The target is a glutaredoxin domain-containing protein from Inhella.

Target sequence: MSQRLSRAEWAIAVLAMALAFGLGGWLKQGQAPGTAEQAAQLRAALQPGQLQMISSVSCGYCTHARAWLTEAQVPFQECFVENDASCRQRFAKTGARATPTFVLHGQAVLGLDPARLLSIAEAQRGQ

Starting minibinder: DRRRRYYDYFRRNGIDPNRVIWYKYRRDDGVDIYYFRYRGRNYLIYYDDGRYYMFRIPDPDDQ

Computed backbone of the complex, before any changes:
Amino acid sequence: MSQRLSRAEWAIAVLAMALAFGLGGWLKQGQAPGTAEQAAQLRAALQPGQLQMISSVSCGYCTHARAWLTEAQVPFQECFVENDASCRQRFAKTGARATPTFVLHGQAVLGLDPARLLSIAEAQRGQ
Amino acid sequence: DRRRRYYDYFRRNGIDPNRVIWYKYRRDDGVDIYYFRYRGRNYLIYYDDGRYYMFRIPDPDDQ
């Protein structure tokens, strides 16, 4: 006894899997342009010295955020609470309770949030 | 002995000092900066200008 699928049933199954695979792959790749697009938008919206990153030396998310910003060529300045008294003072003023904390145009953002940073930069742009 | 003030701070803030694990220390500009682990999370704490500053320093692996 052998399983027999007609050529039409095989063609439909192959087409359905190709469509699902293509849509799934396309959706993953298509939903990823926010990272590269966000980087370009941030580069265009920011001047050197505007974005500050408040970090700790022994902070894994700080390392991750630094790598992303550096690779994306987004201008930022970083300070470390362990070796910079003015960094500690700036951090205290933010009211944030974790590193990394970003400061842009007087607003604090907890964690790396490119969409939030871009929103802040765009709100300031025309003003 | 310098850590004694932090045990009082922990008790006032609902942190059990007996479950705090100190694991790193730095000093900068006369400020002692301590690292501790508590309930699976990493923190940095220091006392400066009469005030306590405690911050979480998250690691992607902490989940």

All structures and binding effects described here come from computation rather than measurement.

## Step 1: P58M/D59N

Carrying P58M/D59N, the modelled complex appears less stable than the starting design, our current lead. The binder's loop residue P58 makes backbone hydrogen bonds with target G60 and Y61 and rests against Y61 and T99. The variant docks differently: M58 lies against target V81 and F91 and bonds to the R97 backbone, while position 59 goes from grazing G60 and Y61 to grazing R97. Losing the original loop anchorage may be the cost, but neither mutation can be singled out.

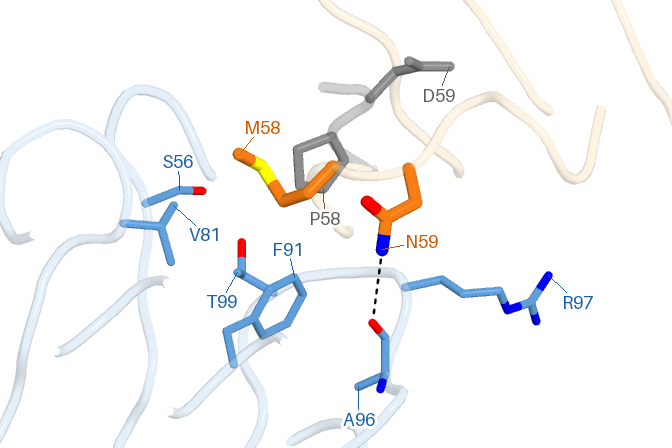
P58M/D59N near target V81, F91 and R97, with the old binder laid onto the new pose; old side chains are gray, new ones orange and target residues blue. Only one of the repeated predictions is pictured each time, with dashes for its possible hydrogen bonds; the discussion ignores those that don't recur across predictions.

## Step 2: R56L/P58M

R56L/P58M points to a large predicted loss of affinity. In the lead, R56 on the binder's fourth strand pairs its backbone with target R97 and T99 and leans on A98. With both positions changed, the binder has no reliable placement, so there are no new contacts to read.

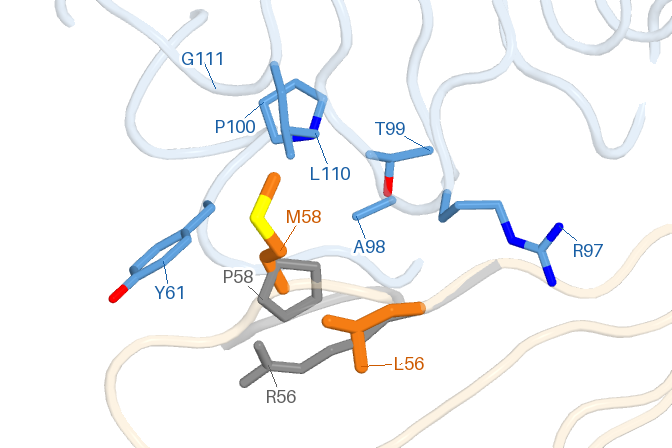
R56L/P58M laid onto the earlier pose, near target Y61, R97, A98 and T99.

## Step 3: F55L/I57H

Engineered into the current lead, F55L/I57H loosens predicted binding. On the fourth strand, L55 keeps phenylalanine's contact with target F91 but trades R97 for A98. Where I57 only brushes the target, H57 touches V57 and S58 and hydrogen-bonds to the V57 backbone. The binder gains contacts at target A85, F91 and A92, but its K24 loses a hydrogen bond to S58 and its Y35 stops packing against S58 and E82. Those losses seem to outweigh the gains.

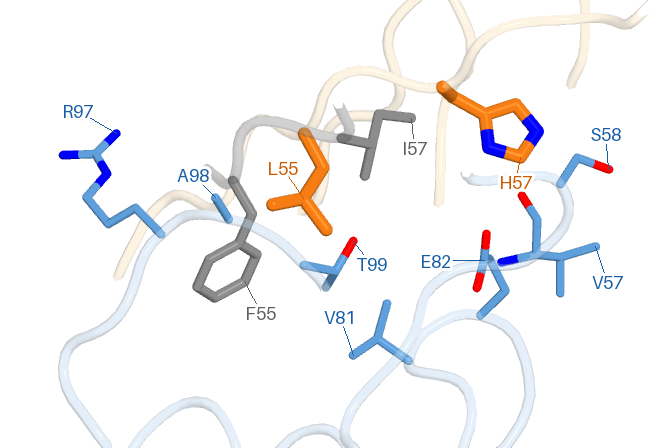
F55L/I57H beside target V57, S58, R97 and A98.

## Step 4: I57H/P58M

With I57H/P58M, the predicted complex looks far less stable than the current lead. The pair replaces both the isoleucine skimming target S56, S58, C59 and T99 and the proline seated on Y61. No trustworthy pose emerges, and the blame cannot be divided.

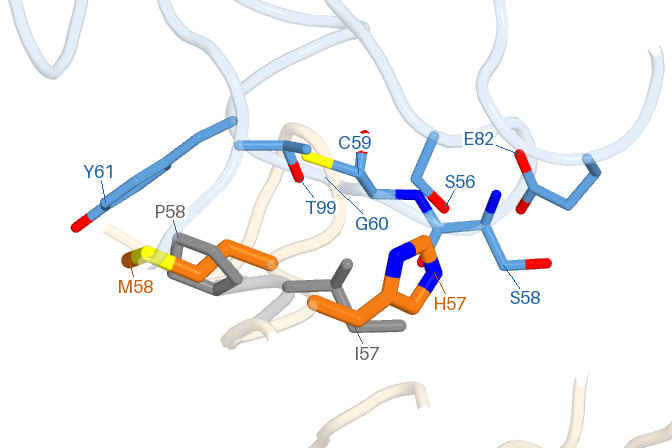
I57H/P58M laid onto the earlier pose, near target S58, C59, Y61 and T99.

## Step 5: R56L

For R56L alone, the forecast is a steep drop in affinity, with the docking left uncertain. Leucine could in principle make the same backbone bonds to target R97 and T99 as arginine, so the old contacts do not explain the result.

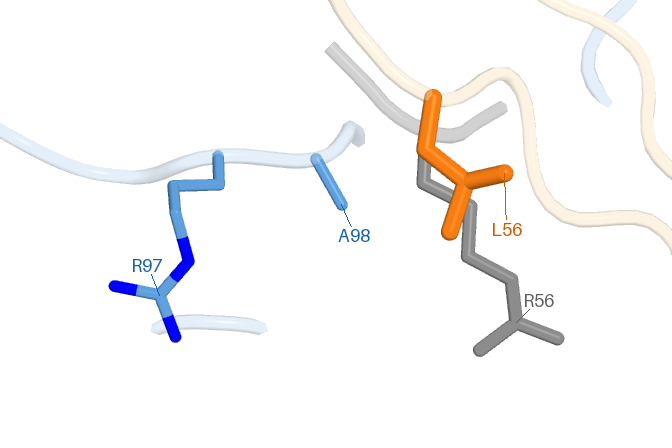
R56L beside target R97 and A98.

## Step 6: F55L/P58M

Introducing F55L/P58M is predicted to weaken binding sharply. The binder gives up the aromatic ring lying against target F91 and R97, along with the proline that restrains its loop. Both replacements are still hydrophobic, yet here the model finds no convincing arrangement.

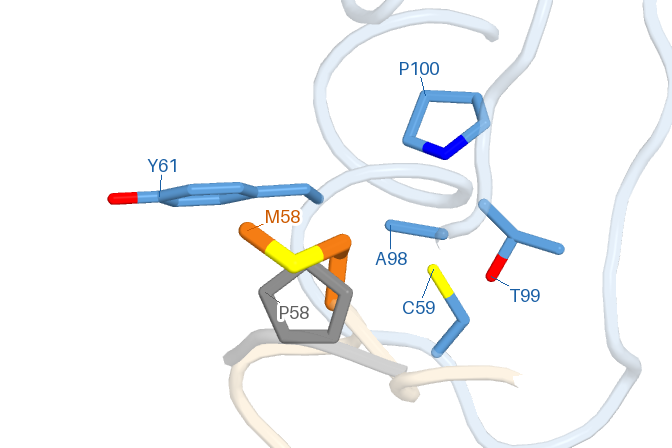
P58M laid onto the earlier pose, near target Y61, A98 and T99.

## Step 7: R3Y/I57H

Carrying R3Y/I57H, the computed complex appears much less stable. R3, in the binder's helix, has no lasting target contact, and I57 only light ones. The variant's placement is unresolved. Histidine 57 has now featured in several losses, though always with another mutation.

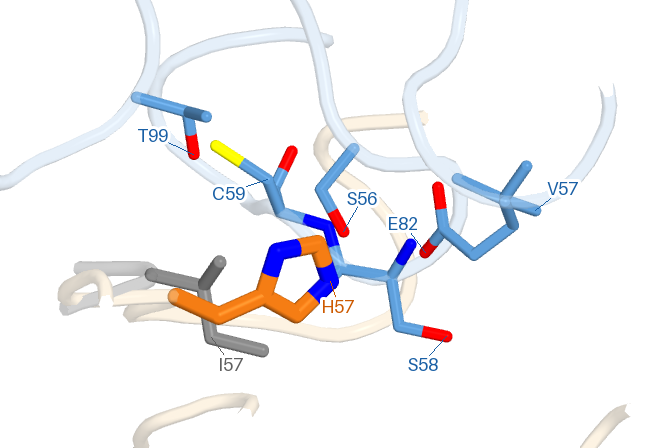
I57H laid onto the earlier pose, near target S56, S58, C59 and T99.

## Step 8: I33L

I33L brings a predicted gain in affinity and becomes the current lead. On the binder's second strand, leucine sits against target E82 just as isoleucine does. Elsewhere, binder I57 settles onto target S56 and binder Y35 leaves S58. Moving the side chain's branch point may let the sheet seat a little differently, but the contacts offer no clear cause.

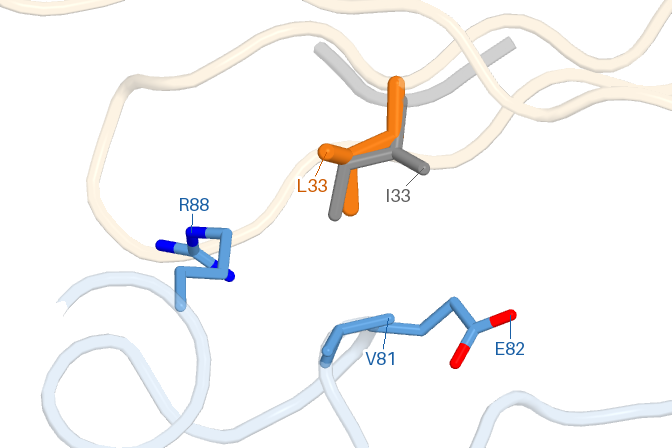
I33L beside target V81, E82 and R88.

## Step 9: F55L/P58M

Engineered into the I33L lead, F55L/P58M tightens predicted binding and is carried forward. F55 in this background touches target V81, F91, R97 and T99, whereas L55 keeps only F91. M58 retains proline's backbone bond to Y61, exchanges the one to G60 for T99, and extends the packing beyond Y61 and T99 to A98 and L110.

Methionine has a backbone NH that proline lacks, and a flexible side chain suited to this largely nonpolar patch. That plausibly helps, although only the pair is tested. The same pair fares very badly in step 6, so its predicted benefit depends on I33L.

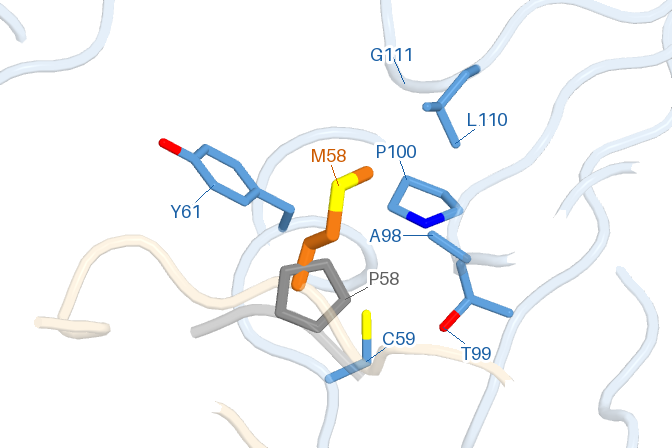
P58M among target Y61, A98, T99 and L110.

## Step 10: Y46K/P60I

With Y46K/P60I, the modelled complex looks far less stable than the current lead and has no dependable pose. Y46, on the binder's third strand, lies against target R88, and the loop residue P60 covers target G60 and Y61. Lysine could repel the arginine, and isoleucine could loosen the loop; either or both may matter.

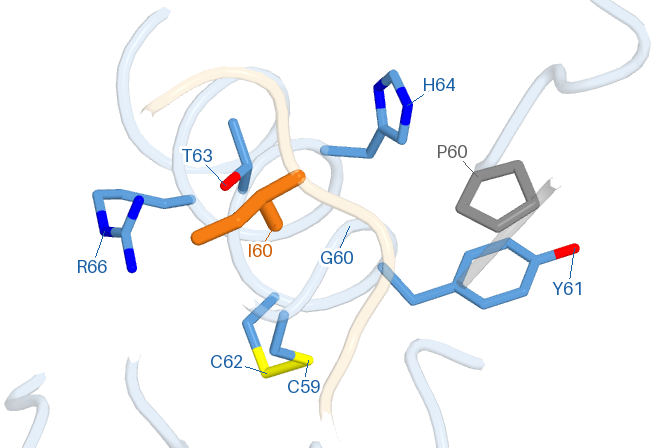
P60I laid onto the earlier pose, near target C59, G60 and Y61.

## Step 11: D59N

D59N signals a large loss of predicted affinity, leaving the binder's position in doubt. The loop aspartate only grazes target G60 and Y61, so direct contacts explain little. Its charge may help organize this arginine-rich binder, but that is conjecture.

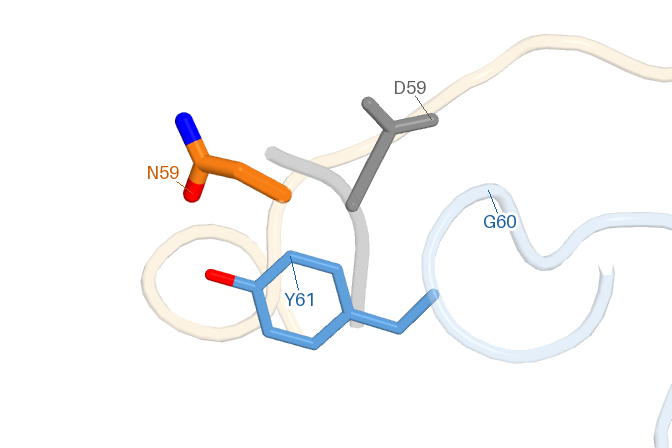
D59N beside target G60 and Y61.

## Step 12: Y53I

Placed in the current lead, Y53I is expected to loosen binding greatly, and no credible pose remains. The binder's fourth-strand tyrosine lies against A92 in a target helix. A shorter, branched side chain may simply fail to reach so small a partner.

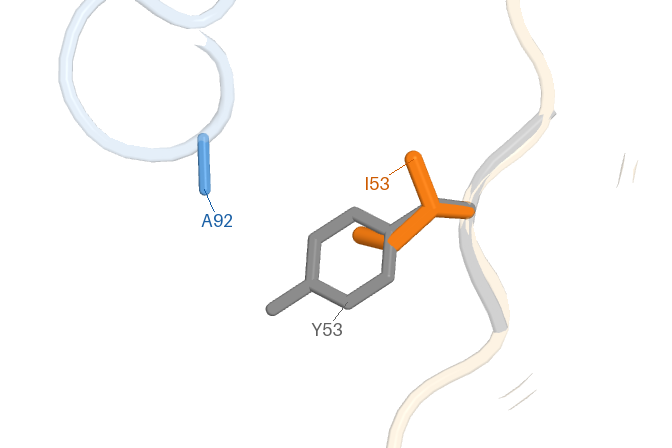
Y53I laid onto the earlier pose, near target A92.

## Step 13: R56L

Carrying R56L, the predicted complex appears more stable, and this becomes the current lead. Leucine keeps arginine's backbone bonds to target R97 and T99 and its packing against A98. It may suit the nonpolar alanine better while removing a positive charge near R97. Since the same mutation does so poorly in step 5, any such advantage seems to require the background built since then.

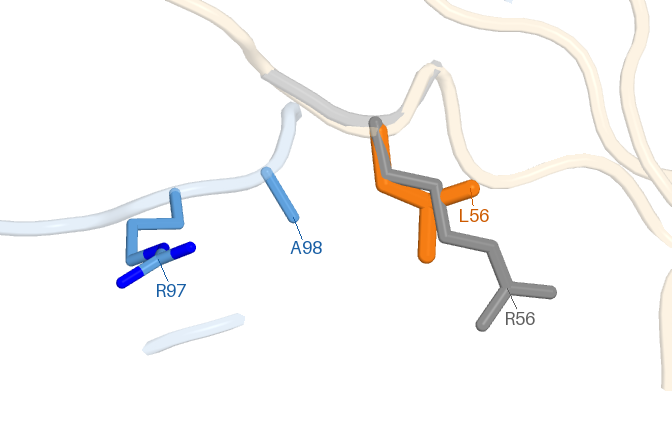
R56L next to target R97 and A98.

## Step 14: Y35L

Y35L comes with a predicted drop in affinity. The binder's second-strand tyrosine both rests against target E82 and hydrogen-bonds to it. Leucine, shorter and lacking a hydroxyl, makes no persistent target contact. New contacts from binder D29 to target A85 and binder L44 to target V81 apparently do not compensate.

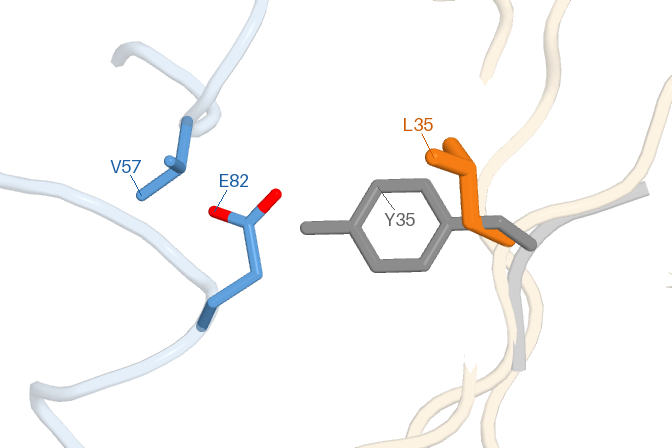
Y35L near target V57 and E82.

## Step 15: Y53H/D59N

Adding Y53H/D59N weakens computed binding. H53 scarcely reaches target A92, consistent with a need for tyrosine's length, while N59 grazes S58 as well as G60 and Y61. Binder V31 loses target R88, and binder D29 picks up A85. Either mutation could contribute.

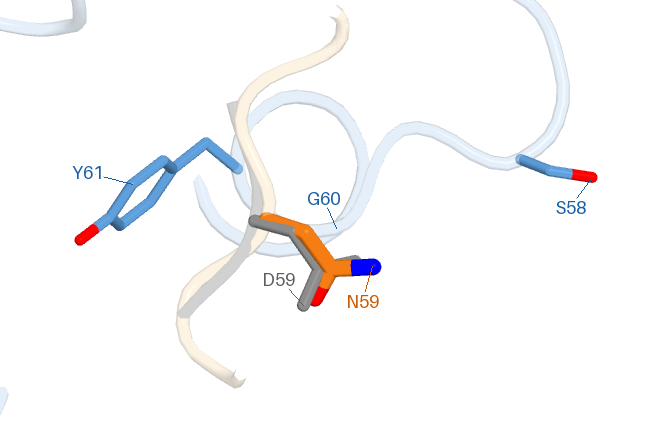
D59N near target S58, G60 and Y61.

## Step 16: V20I

With V20I, the modelled complex appears about as stable as the current lead, which stays unchanged. Neither side chain at this binder loop position engages the target steadily, so the extra carbon probably has little to act on.

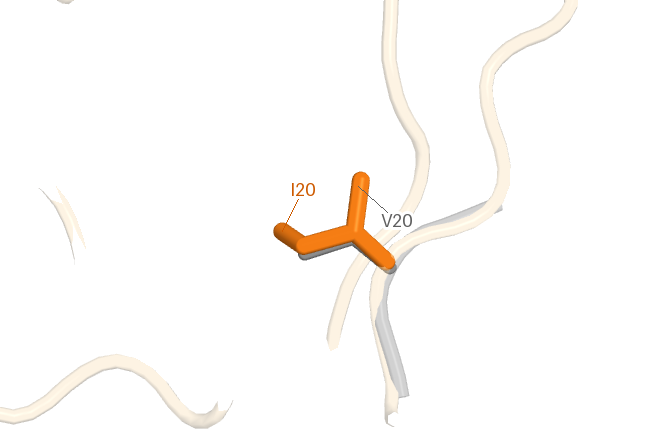
V20I, with no target residue close enough to draw.

## Step 17: Y25T

Y25T suggests a loss of predicted affinity. Neither residue holds a target contact, so the interface gives no direct explanation. Position 25 lies on the binder's first strand between the contacting K24 and R26, and its ring may support the fold from the opposite face.

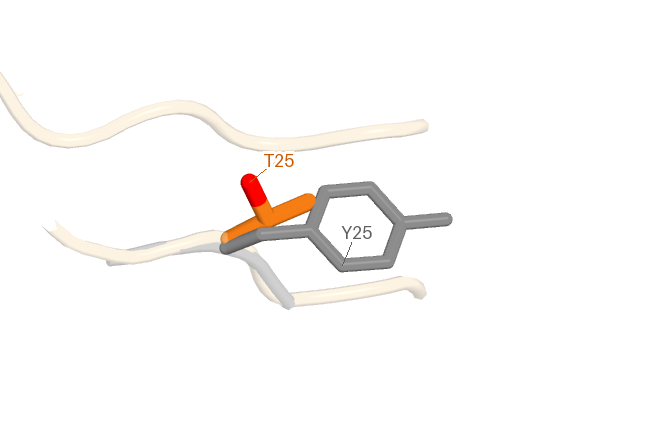
Y25T with the old binder laid onto the new pose and no target residue close enough to draw.

## Step 18: V31Q

Engineered into the current lead, V31Q greatly loosens predicted binding. On the binder's second strand, glutamine still touches target R88 as valine does, but binder D28 loses its backbone hydrogen bond to that arginine. The compact, strand-favoring valine may hold this hairpin in the shape that bond requires.

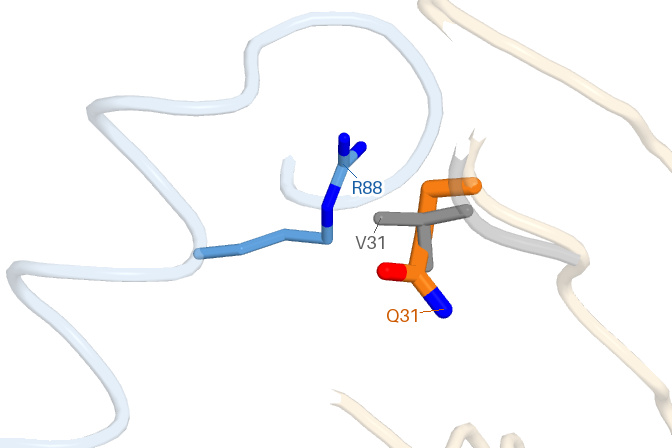
V31Q beside target R88, with the old binder laid onto the new pose.

## The resulting design

The best design is the lead from step 13, carrying I33L/F55L/R56L/P58M. It is predicted to bind far better than the start, with a confidently modelled interface.

Final sequence: DRRRRYYDYFRRNGIDPNRVIWYKYRRDDGVDLYYFRYRGRNYLIYYDDGRYYMLLIMDPDDQ

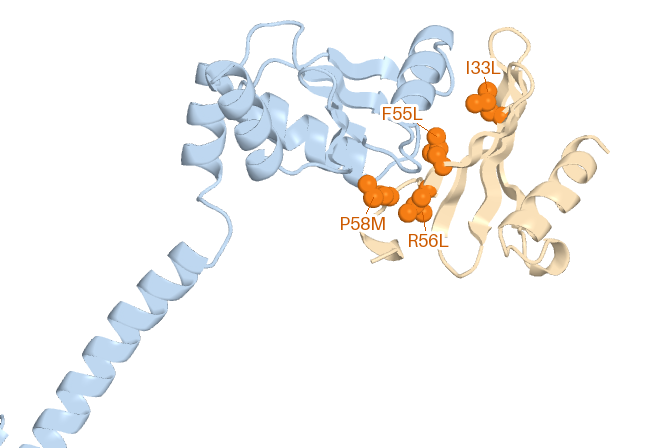
The final complex, with the target pale blue, the binder pale orange and side chains that differ from the start as orange spheres.

## What the target wants

The predictions favor a binder whose fourth strand and following loop make backbone hydrogen bonds with target R97, T99 and Y61, surrounded by hydrophobic side chains. Binder L55 meets F91 and T99, L56 covers A98, I57 touches C59, and M58 spreads across Y61, A98, T99, P100 and L110. The mutations at 55, 56 and 58 are favored only in designs already carrying L33.

Around target E82, the models prefer a hydrogen-bonding tyrosine at binder position 35, with packing from R26, D28 and L44. Target R88 takes salt bridges from binder D28 and D48, a backbone bond from D28, and packing from Y46 and a compact V31. Binder Y53 reaches target A92, K24 hydrogen-bonds to S58, and P60 covers G60 and Y61.

The predictions argue against shortening the binder's tyrosines at 25, 35 or 53, putting glutamine at 31, or neutralizing D59. I57H and Y46K/P60I also look unfavorable, though those mutations appear only in combinations. Even a residue with little or no target contact can matter, and a mutation's predicted effect can reverse once the rest of the binder changes.